# Side-chain replacements in a minibinder against a bacterial nucleotide hydrolase

The site on this target, a putative bacterial 2'-deoxynucleoside 5'-phosphate N-hydrolase 1, posed a problem of mixed chemistry. Aromatic and aliphatic side chains lay across a strand and its neighbouring helices, with acidic groups close beside them. A binder had to cover the nonpolar surface while leaving the charged groups either hydrated or suitably paired.

Target sequence: MEERTNIYFAGSIRGGRKDVELYSRIIGRLKRYGDVLTEHVGDYSLSVEGQKQLPDRYICQRDLQWLRSSQLVVAEVTVPSLGVGYEIAAAVERKIPVIALFRTTEGTQLSAMVRGSDGIFVFDYSDIDVALSNLDYIMEEGSWKRM

Starting minibinder, 94 residues: MKKYDYKGLKKAKDKKEIIEIAEKLIENQDKSNAINLIVAMIIDAILEYKGLKKEDKEKLKKLKPSEFKPLTEEEAEEKIKEVVKLIKEVLKEE

A model of the two together, with the target as the first chain:
Amino acid sequence: MEERTNIYFAGSIRGGRKDVELYSRIIGRLKRYGDVLTEHVGDYSLSVEGQKQLPDRYICQRDLQWLRSSQLVVAEVTVPSLGVGYEIAAAVERKIPVIALFRTTEGTQLSAMVRGSDGIFVFDYSDIDVALSNLDYIMEEGSWKRM
Amino acid sequence: MKKYDYKGLKKAKDKKEIIEIAEKLIENQDKSNAINLIVAMIIDAILEYKGLKKEDKEKLKKLKPSEFKPLTEEEAEEKIKEVVKLIKEVLKEE
Repeated sequence: MEERTNIYFAGSIRGGRKDVELYSRIIGRLKRYGDVLTEHVGDYSLSVEGQKQLPDRYICQRDLQWLRSSQLVVAEVTVPSLGVGYEIAAAVERKIPVIALFRTTEGTQLSAMVRGSDGIFVFDYSDIDVALSNLDYIMEEGSWKRM
Repeated sequence: MKKYDYKGLKKAKDKKEIIEIAEKLIENQDKSNAINLIVAMIIDAILEYKGLKKEDKEKLKKLKPSEFKPLTEEEAEEKIKEVVKLIKEVLKEE
């Protein structure tokens, strides 16, 4: 019996509405291939406004439990985030495959702690459609299972 | 006008366009520690091109990565050179 793939998406809430719209597009694509446990990150009102009423301990424990139950982590890492970095490190330590998407158009550099990690597969992109097409290949071909 | 991605590579009209798109895909990822995945993607797309000889398909299949461990910078450079050379050899005009 095959189980549904649980996917954990990580993205910074500090980037504003344009980044959340990009996250929504990534999450929408990933939903073709599995259940995205963190889909609220792609909705500005759910990620920014809806989480303010919850205790920090609850959010942390919930997200870590979702992470533990995931077979794949996909992170958008363009906007620096301590939370995203923490989630990625937790996934690497648990041997959960991590795909990191880095947008090269911002003129910034990705931390060596992410780009240099053997546990993180970094894909650079300038056009989100290219990143989505690459994700389609990775998910359809099943290469993420061999990471 | 044209997309430099996996789908665009599969829709390429001729060998010259295939080489152009493949090189651009590699160029966009040359600092990525996931270059083996990009190479595998490119090889799979090229293998769908109906103009390939059987021996050329076998050469491409042998070059396709079977493991997706991240590469060092030096390993990635060598892989890129090897892949680009083979792509140009199997797709050169007759």

Every structure and binding outcome here was predicted by computation, and none was measured. Each variant was made from the best design so far, called the parent, and compared with it.

## D44->M

The short version for D44->M: likely far worse binding. In the parent, D44 on binder helix 3 lay against target Y137 and hydrogen-bonded to it, despite the like charge of target E141 nearby. The variant could not be placed reliably on the target. Methionine removed that charge but is a poor hydrogen-bond partner, which suggested that the bond to the tyrosine mattered more than the repulsion. The parent was kept.

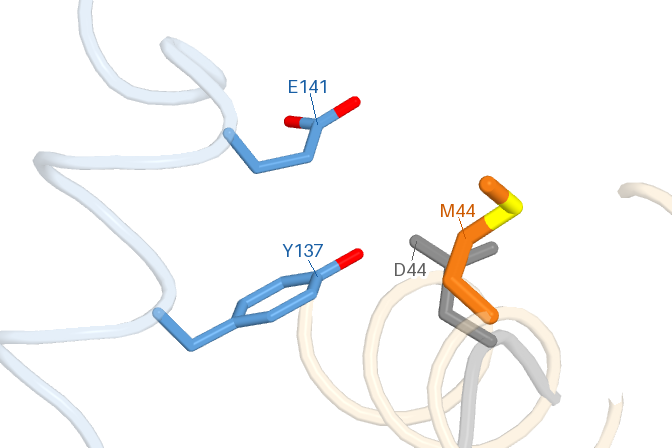
D44->M near target Y137 and E141, with the variant laid onto the parent's pose, the old side chain in gray, the new one in orange and target residues in blue. These views use one predicted model apiece and draw its polar contacts as dashes; the text follows the consensus of the predictions, so the two can differ.

## K31->V

With K31->V installed, the design was predicted to be a roughly equivalent binder. K31, in a binder loop, had only grazed target R115, and valine found no lasting contact. Elsewhere, binder Y6 gained a backbone hydrogen bond to target S133, while binder D30 came near the like-charged target D124. The lysine appeared to contribute little, and the replacement was not carried forward.

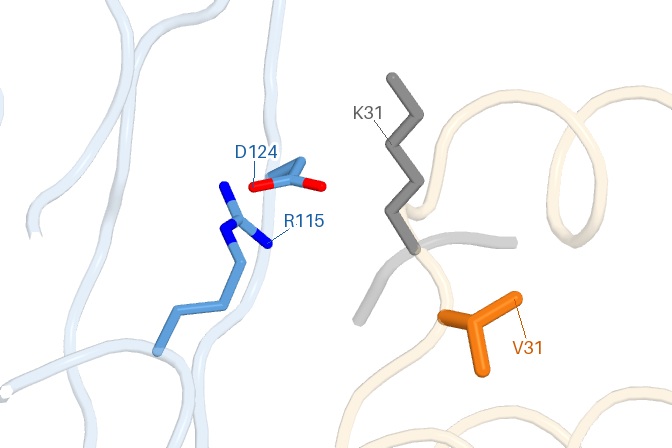
K31->V with target R115 and D124.

## P70->N

Replacement P70->N; predicted standing against the parent: far below it. The binder's loop proline had rested against target D118, and with asparagine no dependable complex emerged. Proline restricts the backbone, so its loss may have loosened the loop as well as removing a contact. P70 stayed.

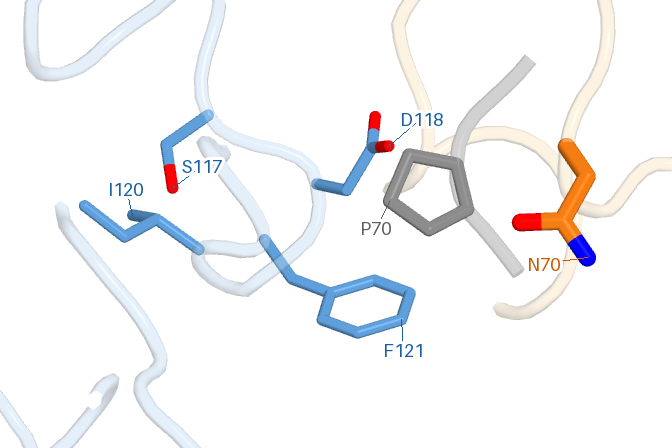
P70->N laid onto the parent's pose, with target S117, D118, I120 and F121.

## L37->I and D44->Q

Tried L37->I with D44->Q; modelled binding to the target dropped. On binder helix 3, L37 had touched target F121, F123 and M147. Isoleucine, which branches closer to the backbone, kept F123 and M147 but traded F121 for Y137 and I138. Binder Q44 only brushed target Y137, without the aspartate's hydrogen bond, while binder Y6 gained a backbone hydrogen bond to target S133. The weaker hold on Y137 was a plausible cause, although the pairing left each replacement's share uncertain. Neither was kept.

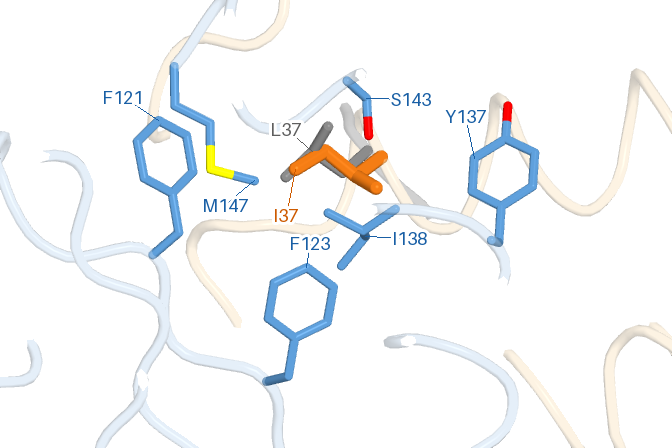
L37->I with target F121, F123, Y137, I138, S143 and M147.

## I38->Q

The I38->Q variant came down to this: it was predicted to bind far worse. I38 on binder helix 3 had leaned on target F123, and the variant had no trustworthy binding arrangement. A polar amide is costly to strip of water and probably made a poor partner for that aromatic ring. The parent was retained.

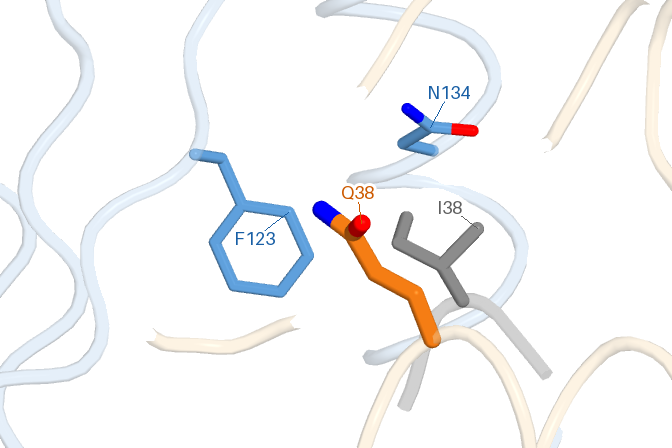
I38->Q with target F123 and N134.

## Y6->W and S66->E

In short, Y6->W with S66->E gave likely worse binding. On binder helix 1, tryptophan preserved the tyrosine's packing against target Y137 and added a hydrogen bond to target E140 and a backbone one to S133. Binder loop residue S66 had skimmed target R146, whereas glutamate had no stable partner.

Other parts of the binder let go: D5 left target V130, and Q29 and N33 lost hydrogen bonds to the target backbone at D124 and S117, respectively. The larger ring may have shifted the binder, but an effect of the new charge could not be excluded. Both replacements were dropped.

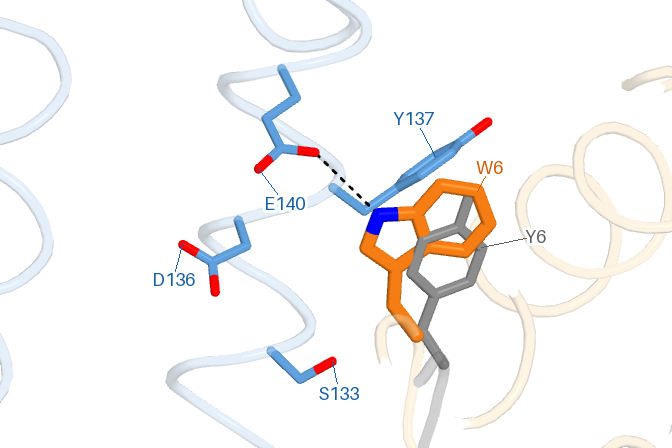
Y6->W with target S133, D136, Y137 and E140.

## K7->R and I38->V

With K7->R and I38->V installed, predicted binding was about equal to the parent's. On binder helix 1, arginine kept the lysine's salt bridge to target D136 and added one to E140, while its like-charged target neighbour changed from R29 to R32. On helix 3, valine still met target F123, consistent with position 38 needing nonpolar character more than isoleucine's exact size.

Binder Y6 gained a backbone hydrogen bond to target S133, but binder K3, D5 and N33 lost their respective contacts with target D129, V130 and S117. Gains and losses may have cancelled, and the parent stayed.

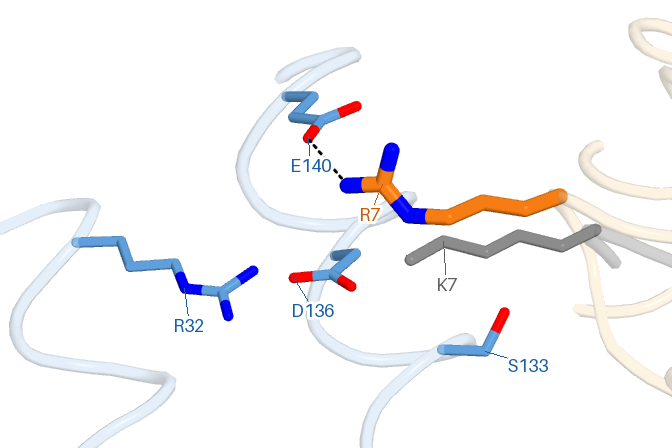
K7->R with target R32, S133, D136 and E140.

## Y6->S and D44->V

Replacements Y6->S and D44->V; computed standing: they badly underperformed the parent. Both original binder residues had engaged target Y137, from helices 1 and 3, and the variant could not be positioned with confidence. Serine lacks the ring's broad surface and valine's side chain cannot hydrogen-bond, so either loss could have been responsible. Neither replacement was carried forward.

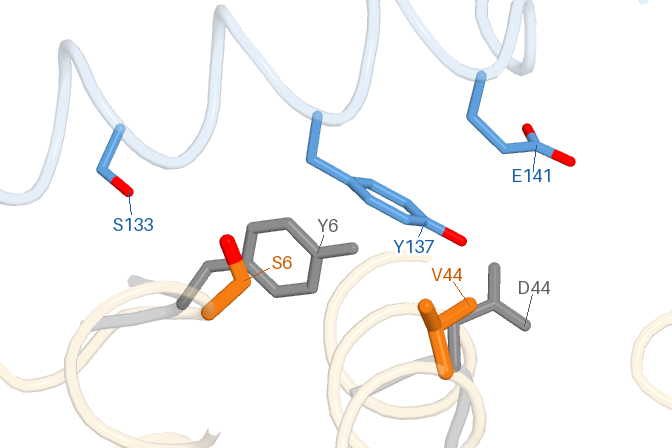
D44->V and Y6->S laid onto the parent's pose, with target S133, Y137 and E141.

## L37->N

Tried L37->N; predicted binding fell. The leucine on binder helix 3 had sat among target F121, F123 and M147, and no reliable complex was obtained with asparagine. The two side chains are similarly branched, so the likely trouble was a polar amide facing a hydrophobic patch. L37 was kept.

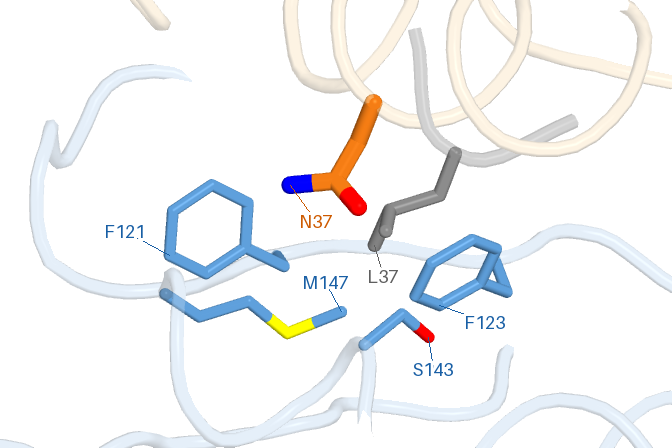
L37->N with target F121, F123, S143 and M147.

## D5->S

The upshot for the D5->S variant: it was predicted to bind the target better. In the binder's N-terminal loop, aspartate had touched target V130 and S133. Serine touched only V130, and binder K3 lost its salt bridge to target D129, so the contacts did not explain the gain. Possibly a small neutral residue was easier to accommodate beside a valine in an acidic stretch of the target. This variant became the parent.

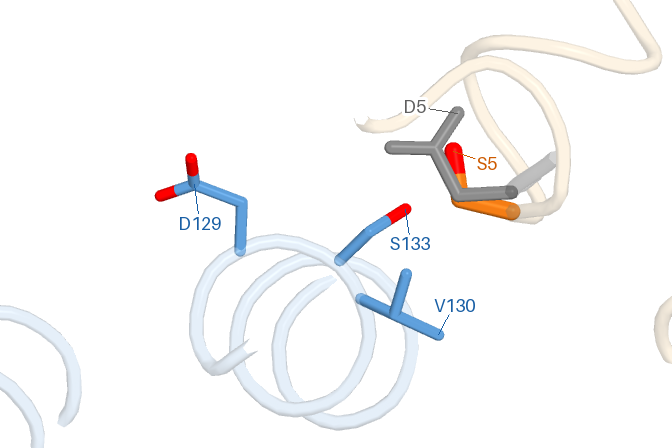
D5->S with target D129, V130 and S133.

## Y6->L and K31->E

The short version for Y6->L with K31->E: likely much worse binding. Leucine on binder helix 1 still met target Y137, and the loop glutamate lost only the lysine's faint contact with target R115. However, binder K7 lost its salt bridge to target D136 and a backbone hydrogen bond to S133, and binder K64 lost its salt bridge to target E141.

Removing the aromatic ring may have changed how the binder was seated. The earlier tolerance of K31->V pointed that way, but valine had not tested a charge reversal. The parent was kept.

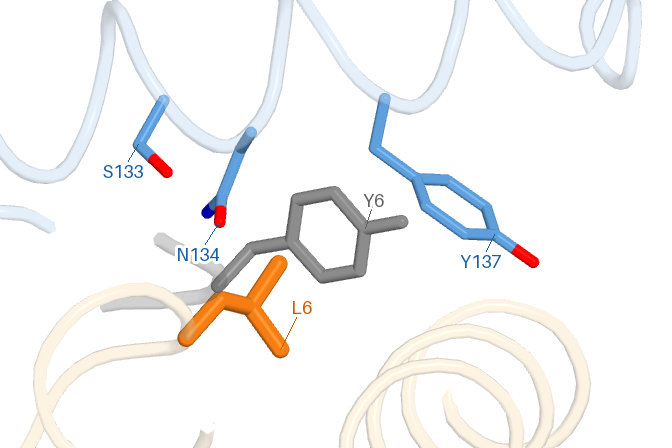
Y6->L with target S133, N134 and Y137.

## D44->Q

With D44->Q installed alone, the design was predicted to be a far inferior binder. The helix 3 aspartate had hydrogen-bonded to target Y137, and the glutamine variant yielded no credible placement. Glutamine can also form hydrogen bonds, so aspartate's shorter reach or its charge seemed to matter. Why the fall had been smaller alongside L37->I, on the earlier parent, remained unclear. D44 stayed.

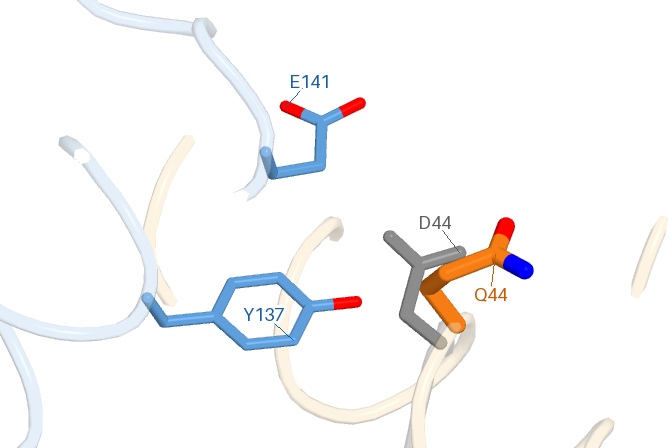
D44->Q laid onto the parent's pose, with target Y137 and E141.

## K2->I and E67->W

Replacements K2->I and E67->W; predicted standing: they outperformed the parent. Both lay in binder loops. K2 had touched target V130, and isoleucine extended that contact to D127 and D129. E67 had lacked a steady partner, whereas tryptophan nestled against target F121, I138, W144 and M147 and hydrogen-bonded to E141 and S143.

Binder L37 and A40 also gained packing against target Y137, and binder F68 against target M147. In exchange, binder K7 and N33 lost backbone hydrogen bonds with target S133 and I120, and binder A34 eased away from target F123. Burial of the large indole ring was an attractive explanation, but neither replacement was tested alone. Both joined D5->S in the new parent.

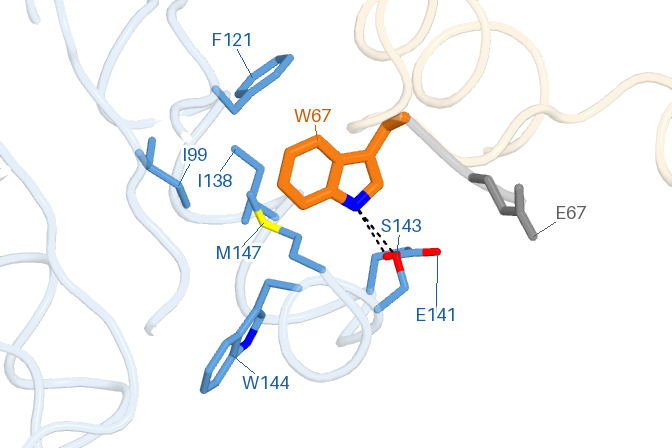
E67->W, with the old binder laid onto the new pose, among target I99, F121, I138, E141, S143, W144 and M147.

## A34->N and D56->V

Tried A34->N with D56->V; computed binding dropped. A34 on binder helix 3 had lightly brushed target F121, V122 and F123. Asparagine pressed against F123 and hydrogen-bonded to the backbone of target D124, which binder D30 now also touched. Position 56 on binder helix 4 had no persistent target contact with either side chain.

The added contacts did not account for the decline. The cost of burying an amide or valine's weak preference for helices might have contributed. Neither replacement was kept.

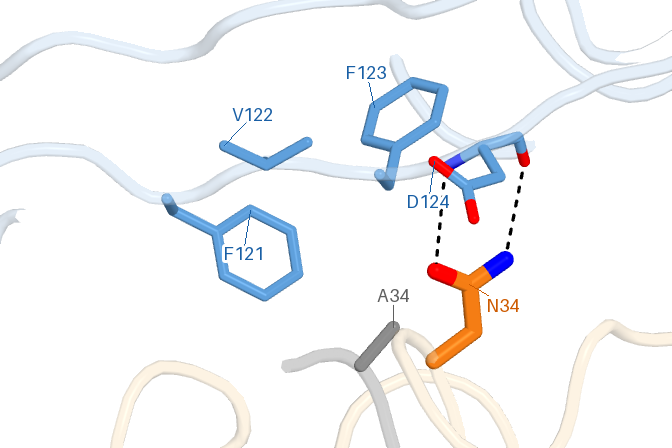
A34->N with target F121, V122, F123 and D124.

## K64->E

The K64->E variant came down to this: it was expected to bind far worse. The binder's loop lysine had formed a salt bridge with target E141, whereas glutamate merely grazed target Y137. Binder W67 also lost its hydrogen bond to E141, and binder A40 its packing against Y137. New contacts from binder A34 to target F123 and binder F68 to target R146 apparently could not offset reversing a charge beside an acidic partner. The parent stayed.

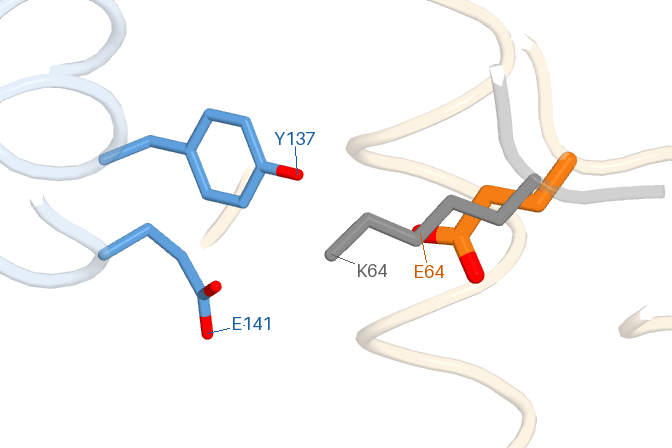
K64->E with target Y137 and E141.

## The design with K2->I, D5->S and E67->W

The best design overall carried K2->I, D5->S and E67->W. It was predicted to bind far better than the starting design, and its interface was modelled with confidence.

Final sequence: MIKYSYKGLKKAKDKKEIIEIAEKLIENQDKSNAINLIVAMIIDAILEYKGLKKEDKEKLKKLKPSWFKPLTEEEAEEKIKEVVKLIKEVLKEE

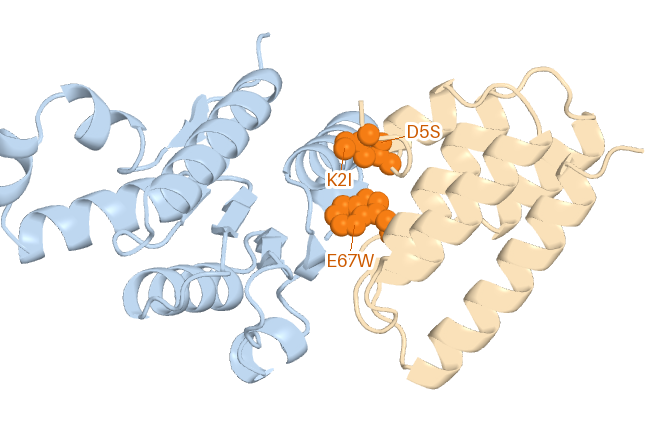
The whole final complex, with the target in pale blue, the binder in pale orange and the side chains that differ from the start as orange spheres.

## What the predictions favored for this target

The predictions favored a binder that surrounded target Y137, here with Y6, L37, A40, M41 and the hydrogen-bonding D44. Every variant that replaced D44 or Y6 fared worse, although Y6 was never changed alone. Over target F121 and F123, nonpolar side chains were preferred: leucine at binder position 37 and isoleucine at 38, with valine tolerated at 38 in a paired variant. Polar amides were disfavored at both.

The target's acidic residues were best met by positive charge, with lysine at binder position 64 for target E141 and lysine or arginine at position 7 for target D136. Neutral serine was favored over aspartate at binder position 5. Isoleucine at 2 and tryptophan at 67 were favored as a pair that extended the packing from the loops.

The predictions argued against reversing the charge of binder K64 or exchanging P70 for asparagine. They also cautioned against judging a replacement by its local contacts, since the variants carrying W6 and N34 gained hydrogen bonds at those positions and still had weaker predicted binding.